Substitutions in an antibody Fv against a Pirellulaceae protein

The target was the carboxypeptidase regulatory-like domain-containing protein from Pirellulaceae.

Target sequence: MNTTKPYGYLWLGIVLLGLAPMLGCDKSVATHPVSGKVVLANGSPANGGIVKFRTTSEEGEMVKASGKIQSDGSFQLSTFEDGDGALEGDHEVILFSPASGDGNVSVAPNFASKYRNYETSGLKFAIAPGENDIVIQLEAR

Starting Fv, with each chain numbered sequentially: VH: QVQLVQSGAEVKKPGASVKVSCKAFGYNIKKYYMHWVRQAPGQGLEWVGWITNYRNRANYAQKFQGRVTMTRDTSISTAYMELSRLRSDDTAVYYCARDSDPSDGFAIWGQGTMVTVSS VL: DIQMTQSPSSVSASVGDRVTIACRASESVDYYLNWYQQRPGKAPQLLIYATDNLESGVPSRFSGSGSGTDFTLTINSLQPEDFATYYCQQDDHRPYTFGGGTKLEIK

Co-folded model of the target and the binder:
């Protein structure tokens, strides 16, 4: 977290002032805050686990973000630094269930196995500039 | 088949630099992050840093900050680690290691490059 | 930096035995804990990621458990190819740090 290169302290708040494009813009630091909540099929919040997001940049580069799912189902994403969010763009999303302590059975939540792989998950969310608040509603079956 | 092939062993004097290459085969280097891990003779593993796929963004362990540079050339599927101002305690095998997807563990490792720093 | 402490530093066991290896983090790493196997003269190989997920191709006799600061690797019914050094590694916070290793030797 102390080794991630640089925030653009250049005038990022100047969008309200009509400055576009930003002079000397560094696209490599363009992450945007992402918080959200994972909600089980029955409507209850997930109370643990890991959420992972991935996107492909315009240059074909894959970039990953992840977050811990808290006891109230909430999460925040980190890509390059803790809490920095995710890149703008369309993300595929997967979930890992919490460990059960002896590796056999998760107490809860026990996410459906399709959510463990990007190819089967079906979860997709767009991240926009600015603050993002995402609700991940899981399906039964 | 997925494989990482590293450059050959190097012998250097203190104060010199070394640049280790890691060529990727069987996958698109843009799709995975590259980590570098070293192991001094008879010792455990130590993370040196990583280079991401995005804008060559890199992150280094603090003890190497200012002495290490990680780069890549996607046109030849090759990652590099350069370590400068070498000291005798930099003597180690240096591994490149690719992260996994969907896991973040280091699933694919190069064969290692021995770097010996002696006067 | 998160310190990772493994115990024991070495263990002698026979084929067929059950072996457990402990790993402790100096602060919580939640589930971000990986296990690697390293045979002499070879690069490490990933066994387990995110505490208890087996990497593709890893035999089911390997299992992981734990959360927060305390983690365990278990090898059931030890096989001859399992005699190696095992490392835990956290990937919650950079720098990613490894345990000191546990050498598993044939009795």
């Amino acid at each position: 977290m102390n080794t991630t290169k640089p925030y653009g302290y250049l005038w990022l708040g100047i969008v309200l002032l009509g400055l576009a494009p930003m002079l000397g813009c560094d696209k490599s630091v363009a992450t945007h805050p992402v918080s959200g909540k994972v909600v089980l099929a029955n409507g209850s919040p997930a109370n643990g686990g890991i959420v992972k997001f991935r996107t492909t940049s315009e240059e074909g580069e894959m970039v990953k973000a992840s977050g811990k799912i808290q006891s109230d189902g909430s999460f925040q994403l980190s890509t390059f630094e803790d809490g920095d969010g995710a890149l703008e763009g369309d993300h595929e999303v997967i979930l890992f269930s919490p460990a059960s302590g002896d590796g056999n059975v998760s107490v809860a939540p026990n996410f459906a196995s399709k959510y463990r792989n990007y190819e089967t998950s079906g979860l997709k969310f767009a991240i926009a500039p600015g603050e993002n608040d995402i609700v991940i509603q899981l399906e039964a079956r | 088949q997925v494989q990482l092939v590293q450059s050959g062993a190097e012998v250097k004097k203190p104060g010199a630099s070394v640049k280790v290459s890691c060529k990727a085969f069987g996958y698109n280097i843009k799709k995975y992050y590259m980590h570098w891990v070293r192991q001094a003779p008879g010792q455990g593993l130590e993370w040196v840093g990583w280079i991401t796929n995005y804008r060559n963004r890199a992150n280094y362990a603090q003890k190497f900050q200012g002495r290490v540079t990680m780069t890549r050339d996607t046109s030849i599927s090759t990652a590099y680690m350069e370590l400068s101002r070498l000291r005798s305690d930099d003597t180690a095998v240096y591994y490149c290691a690719r992260d996994s997807d969907p896991s973040d563990g280091f699933a694919i490792w190069g064969q290692g490059t021995m770097v010996t720093v002696s006067s | 930096d998160i310190q990772m402490t493994q115990s024991p530093s070495s263990v002698s066991a026979s084929v067929g035995d059950r072996v457990t290896i402990a790993c402790r983090a100096s602060e919580s790493v939640d589930y971000y804990l990986n296990w690697y196997q390293q045979r002499p003269g070879k690069a490490p190989q990933l066994l387990i990621y995110a505490t208890d997920n087996l990497e593709s191709g890893v035999p089911s006799r390997f299992s992981g458990s734990g959360s927060g600061t305390d983690f365990t690797l278990t090898i059931n019914s030890l096989q001859p190819e399992d005699f190696a050094t095992y490392y835990c590694q956290q990937d919650d916070h950079r720098p990613y740090t490894f345990g000191g290793g546990t050498k598993l030797e044939i009795k």

The structures and effects described here were all predicted by computation and judged at the binding interface, and none was measured.

1. We began with VH R55Y, in CDR-H2, and the predicted effect was negative. The arginine had formed a salt bridge with target E59 and rested against target K27. Tyrosine gave up both for a contact with target V29, and VH T52 came away from target F80. A neutral ring was probably a poor trade for the charge pair, so the starting design stayed.

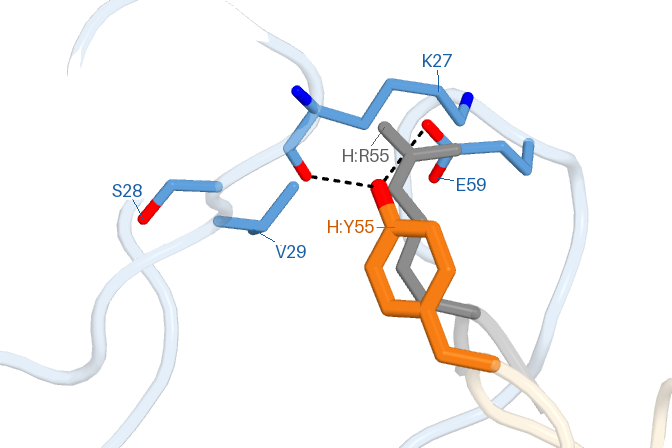
VH R55Y is shown with the old side chain in gray, the new one in orange, and target K27, S28, V29 and E59 in blue. Dashes in these pictures mark polar contacts in a single prediction; a bond that most other predictions lack is treated as absent in the text.

2. Next came VL R94T, in CDR-L3, also with a negative predicted effect. Arginine had hydrogen-bonded to the backbone of target F80, whereas threonine, presumably too short, found no lasting partner. VH R55 gained a hydrogen bond to target S28, but VH Y33 lost its bond to the backbone of target K64, and VH T52 again left target F80.

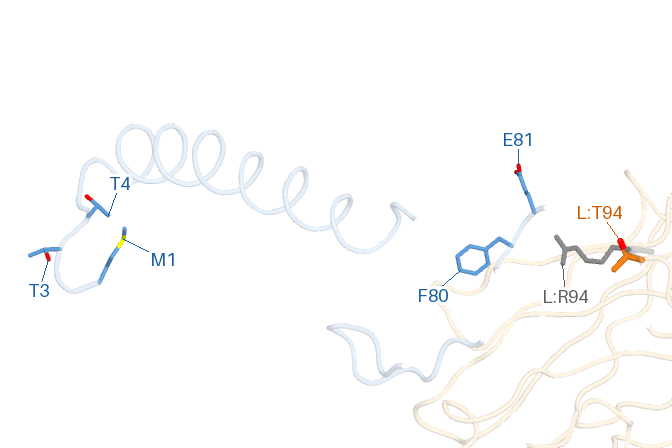
VL R94T is shown with target M1, T3, T4, F80 and E81.

3. For VH N53D, in CDR-H2, the prediction was negative. Asparagine had lain against target E61 and hydrogen-bonded to the backbone of target M62. Aspartate lost that bond and placed a negative charge beside the glutamate. Repulsion was the likely cost, and new contacts from VH K31 to target T56 and from VH W50 to target F80 did not make up for it.

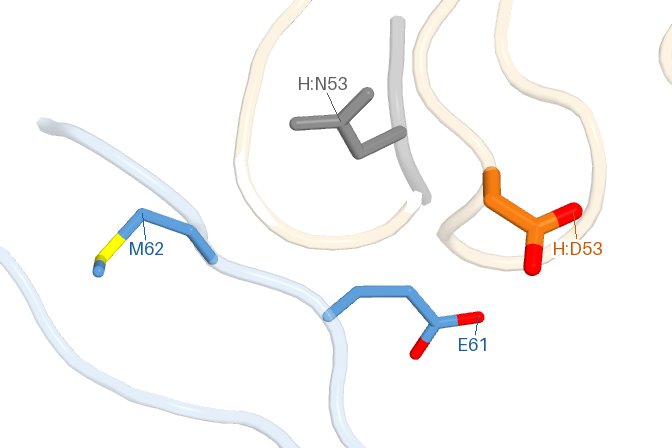
VH N53D is shown with target E61 and M62.

4. In CDR-H3, VH D101F had a strongly negative predicted effect. Aspartate had formed a salt bridge with target R54 and sat against target Y118. The mutant could not be placed reliably on the target, so we had no new contacts to read. Plausibly, a bulky neutral ring did not suit a site facing an arginine.

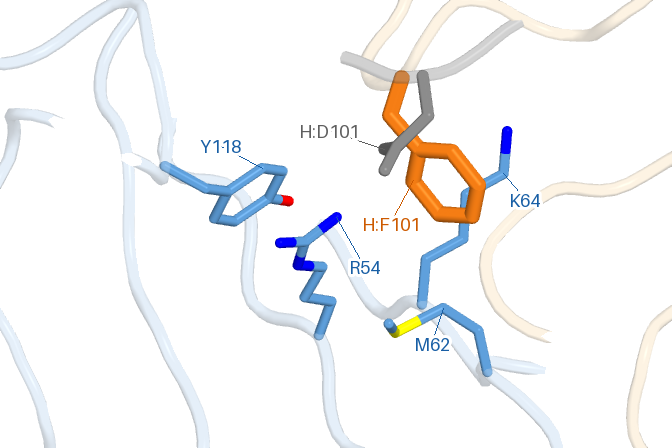
VH D101F is shown with target R54, M62, K64 and Y118.

5. With VH T52I, in CDR-H2, the predicted effect was positive. Both side chains touched target F80, but isoleucine is larger and has no hydroxyl, which probably made it a better partner for the aromatic ring. VH D101 also gained a salt bridge with target K64. The gain came even though VH K31 left target M62, VH N53 lost its hydrogen bond to that residue, and VH R72 lost its salt bridge with target E61. This mutant became the best design so far.

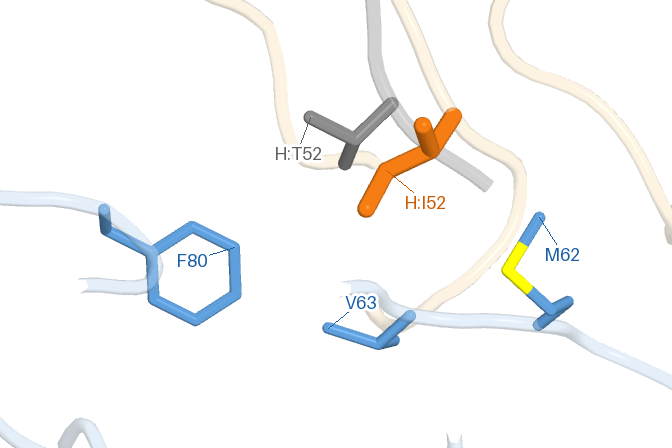
VH T52I is shown with target M62, V63 and F80.

6. On that background, VH Y33F in CDR-H1 gave a large negative predicted effect. Tyrosine had leaned on target K64 and hydrogen-bonded to its backbone. Phenylalanine held no stable contact, and nearby VH K30 lost its contacts with target E61 and M62. Since only a hydroxyl had been removed, its hydrogen bond appeared to help seat the whole loop.

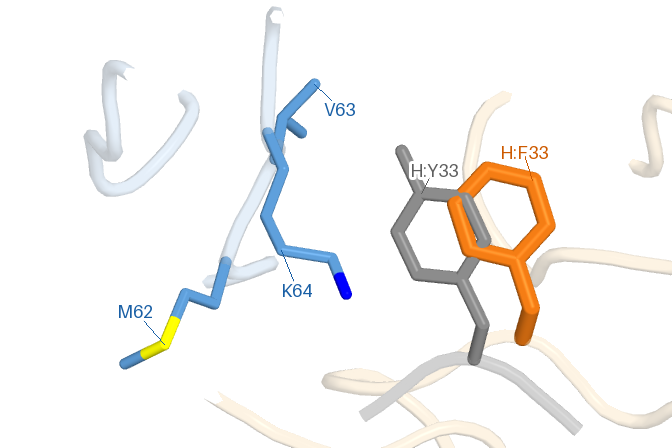
VH Y33F is shown with target M62, V63 and K64.

7. This mutant combined VH N56V in CDR-H2 with VL N53D in CDR-L2, and the predicted effect was negative. VH position 56 had no steady partner before or after. At VL position 53, a hydrogen bond to target R116 became a salt bridge, while elsewhere VH R72 regained target E61 and VH P102 met target I94. These favorable-looking contacts did not explain the result, and neither substitution could be blamed alone.

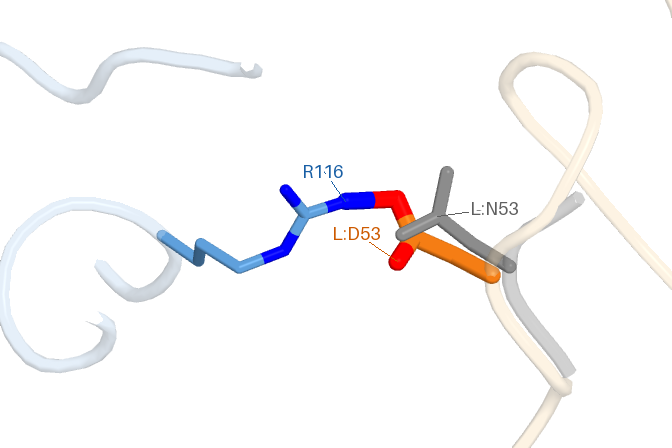
VL N53D is shown with target R116.

8. VL D52L and VL N53Q, neighbors in CDR-L2, together had an essentially neutral predicted effect. Leucine lay against target A99 as aspartate had, while glutamine only grazed target R116, to which asparagine had hydrogen-bonded. Either this stretch was fairly tolerant or the substitutions offset each other. The best design so far was unchanged.

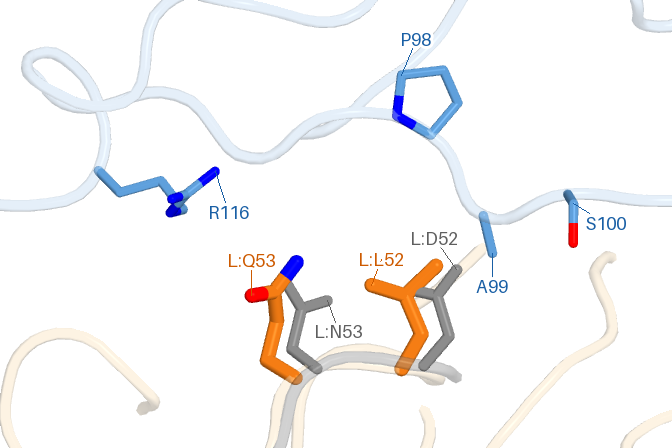
VL D52L and VL N53Q are shown with target P98, A99, S100 and R116.

9. Back in CDR-H2, the prediction for VH N53S was positive. Serine touched target E61 just as asparagine had, and the only new contact was a distant one, between VL Y31 and target G49. The contacts thus explained little, although a small, uncharged residue may have fitted more easily beside the glutamate, consistent with the aspartate result. VH N53S joined VH T52I in the best design so far.

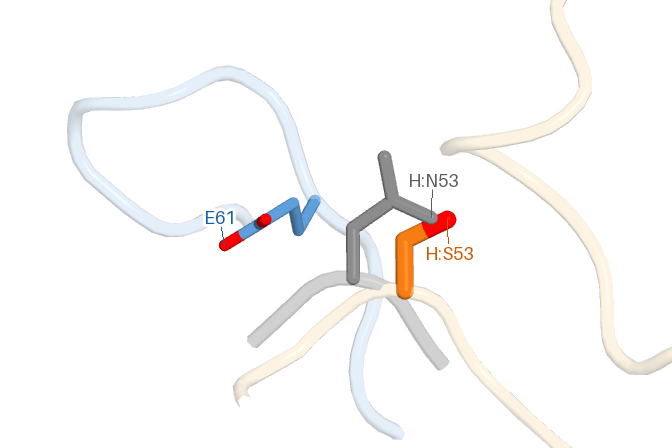
VH N53S is shown with target E61.

10. Pairing VH Y54M in CDR-H2 with VL Y31R in CDR-L1 produced a strongly negative predicted effect. VH Y54 had nestled among target S57, V63, F80 and L87, whereas methionine made only a hydrogen bond from its backbone to target E61. VL Y31 had covered target G49, I50, P98 and A99; arginine kept only A99 and brought its positive charge near target R116. CDR-H3 also lost links to target K52 and K64. Both lost packing and repulsion may have contributed.

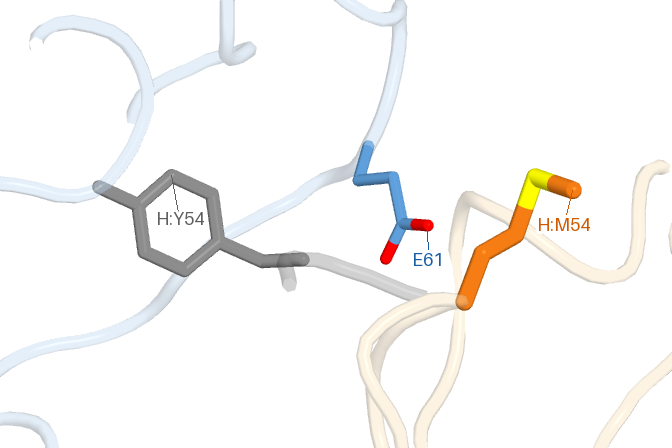
VH Y54M is shown with target E61, with the old binder laid onto the new pose.

11. For VH S53R with VL H93N, the latter in CDR-L3, the predicted effect was again strongly negative. Serine had sat against target E61, but arginine scarcely met it, despite the opposite charge. VL position 93 exchanged a glancing contact with target K68 for one with target D82. VH R55 formed a salt bridge with target E59, while the backbone of VH S103 lost its hydrogen bond to target K52. Arginine may have been too large for VH position 53, but this mutant did not isolate it.

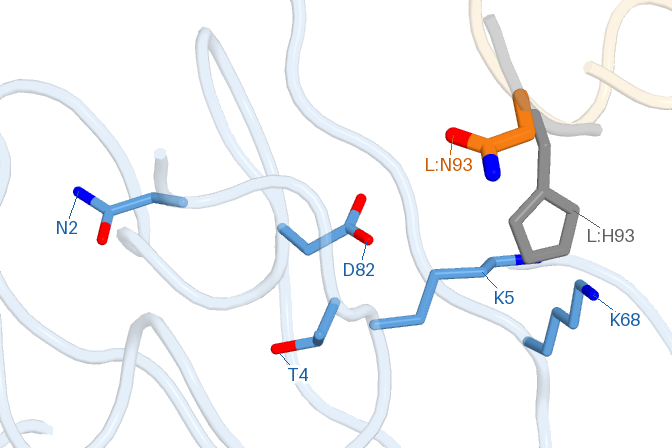
VL H93N is shown with target N2, T4, K5, K68 and D82.

12. VH Y54F came with the framework substitution VL Y49R, and the prediction was negative by a wide margin. Phenylalanine kept the contacts of VH Y54 and added target V29. VL Y49 had rested on target F96, whereas arginine left that ring and approached the like charge of target R116. VL A50 also lost target F96, and VH D104 lost its salt bridge with target K64. This pointed toward the arginine, though neither substitution was tried alone.

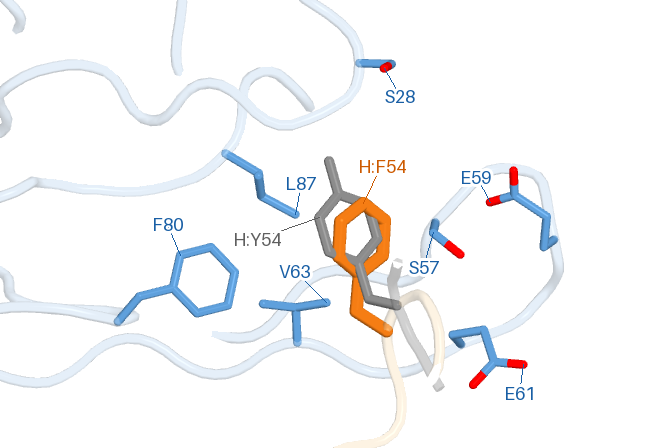
VH Y54F is shown with target residues including S57, V63, F80 and L87.

13. VH S53Y together with VH D99K, in CDR-H3, had a large negative predicted effect. Serine had touched target E61, and aspartate had formed a salt bridge with target K64. No dependable arrangement of the complex emerged, so any explanation rested on chemistry. The new lysine could have repelled target K64, and tyrosine could have crowded the space beside target E61.

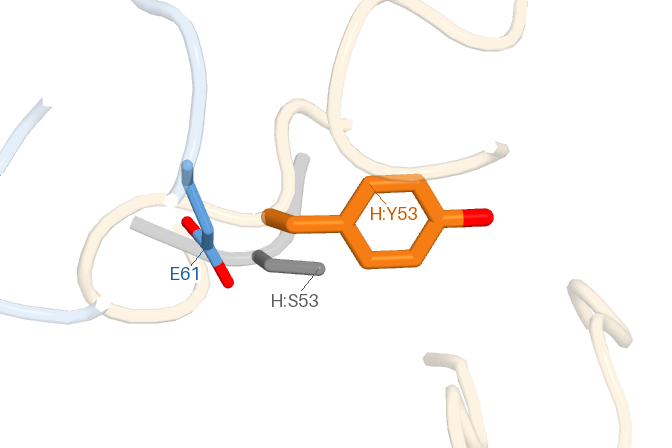
VH S53Y is shown with target E61.

14. With VL Y31D and VL H93K, the predicted effect was positive. Aspartate gave up much of the tyrosine's packing but stayed against target A99 and hydrogen-bonded to its backbone. Lysine replaced the histidine's faint contact with target K68 by a salt bridge with target D82. VL Y32 and VL D92 let go of target K68, while VL Y32 gained a hydrogen bond to target S66 and VH D104 settled against target K52. The new polar contacts probably outweighed the losses, with the credit belonging to the pair, and both substitutions were kept.

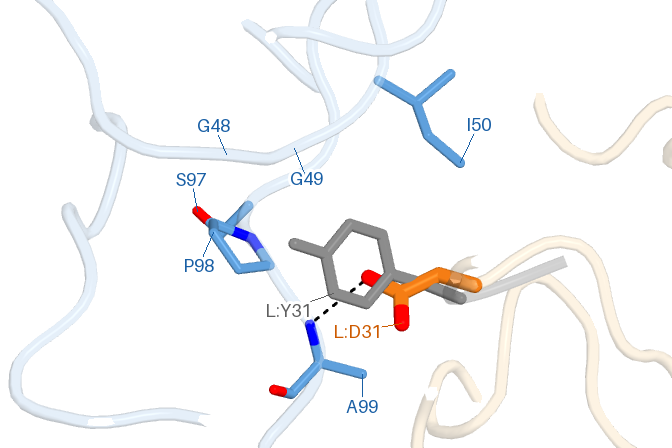
VL Y31D is shown with target G48, G49, I50, S97, P98 and A99.

The best design overall therefore carried VH T52I, VH N53S, VL Y31D and VL H93K. Relative to the start, their combined predicted effect was strongly positive, and the interface was modelled with confidence.

Final design: VH: QVQLVQSGAEVKKPGASVKVSCKAFGYNIKKYYMHWVRQAPGQGLEWVGWIISYRNRANYAQKFQGRVTMTRDTSISTAYMELSRLRSDDTAVYYCARDSDPSDGFAIWGQGTMVTVSS VL: DIQMTQSPSSVSASVGDRVTIACRASESVDDYLNWYQQRPGKAPQLLIYATDNLESGVPSRFSGSGSGTDFTLTINSLQPEDFATYYCQQDDKRPYTFGGGTKLEIK

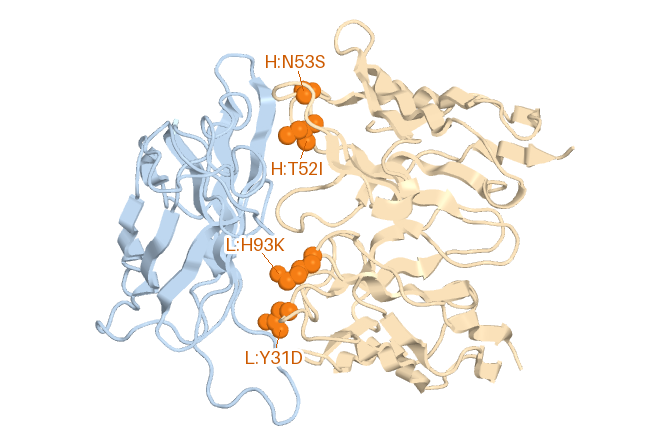
The final complex is shown with the target in pale blue, the binder in pale orange, and the side chains that differ from the start as orange spheres.

So what did this target want from a binder? The predictions favored an acidic CDR-H3, with VH D99, D101 and D104 facing target K52, R54 and K64, supported by a tyrosine at VH 33 bonding to the backbone of target K64. Around target F80, they favored hydrophobic isoleucine at VH 52 and, less certainly, an aromatic ring at VH 54. Small, neutral serine did best at VH 53, and arginine was worth keeping at VH 55 and VL 94. Aspartate at VL 31 and lysine at VL 93, facing target A99 and D82, were favored as a pair.

The predictions argued against removing the hydroxyl of VH Y33, replacing VH D101 with a hydrophobic ring, or putting an acid at VH 53 beside target E61. On the weaker evidence of paired substitutions, they also disfavored bulk at VH 53, a positive charge at VH 99, and arginine at VL 31 or VL 49, near target R116.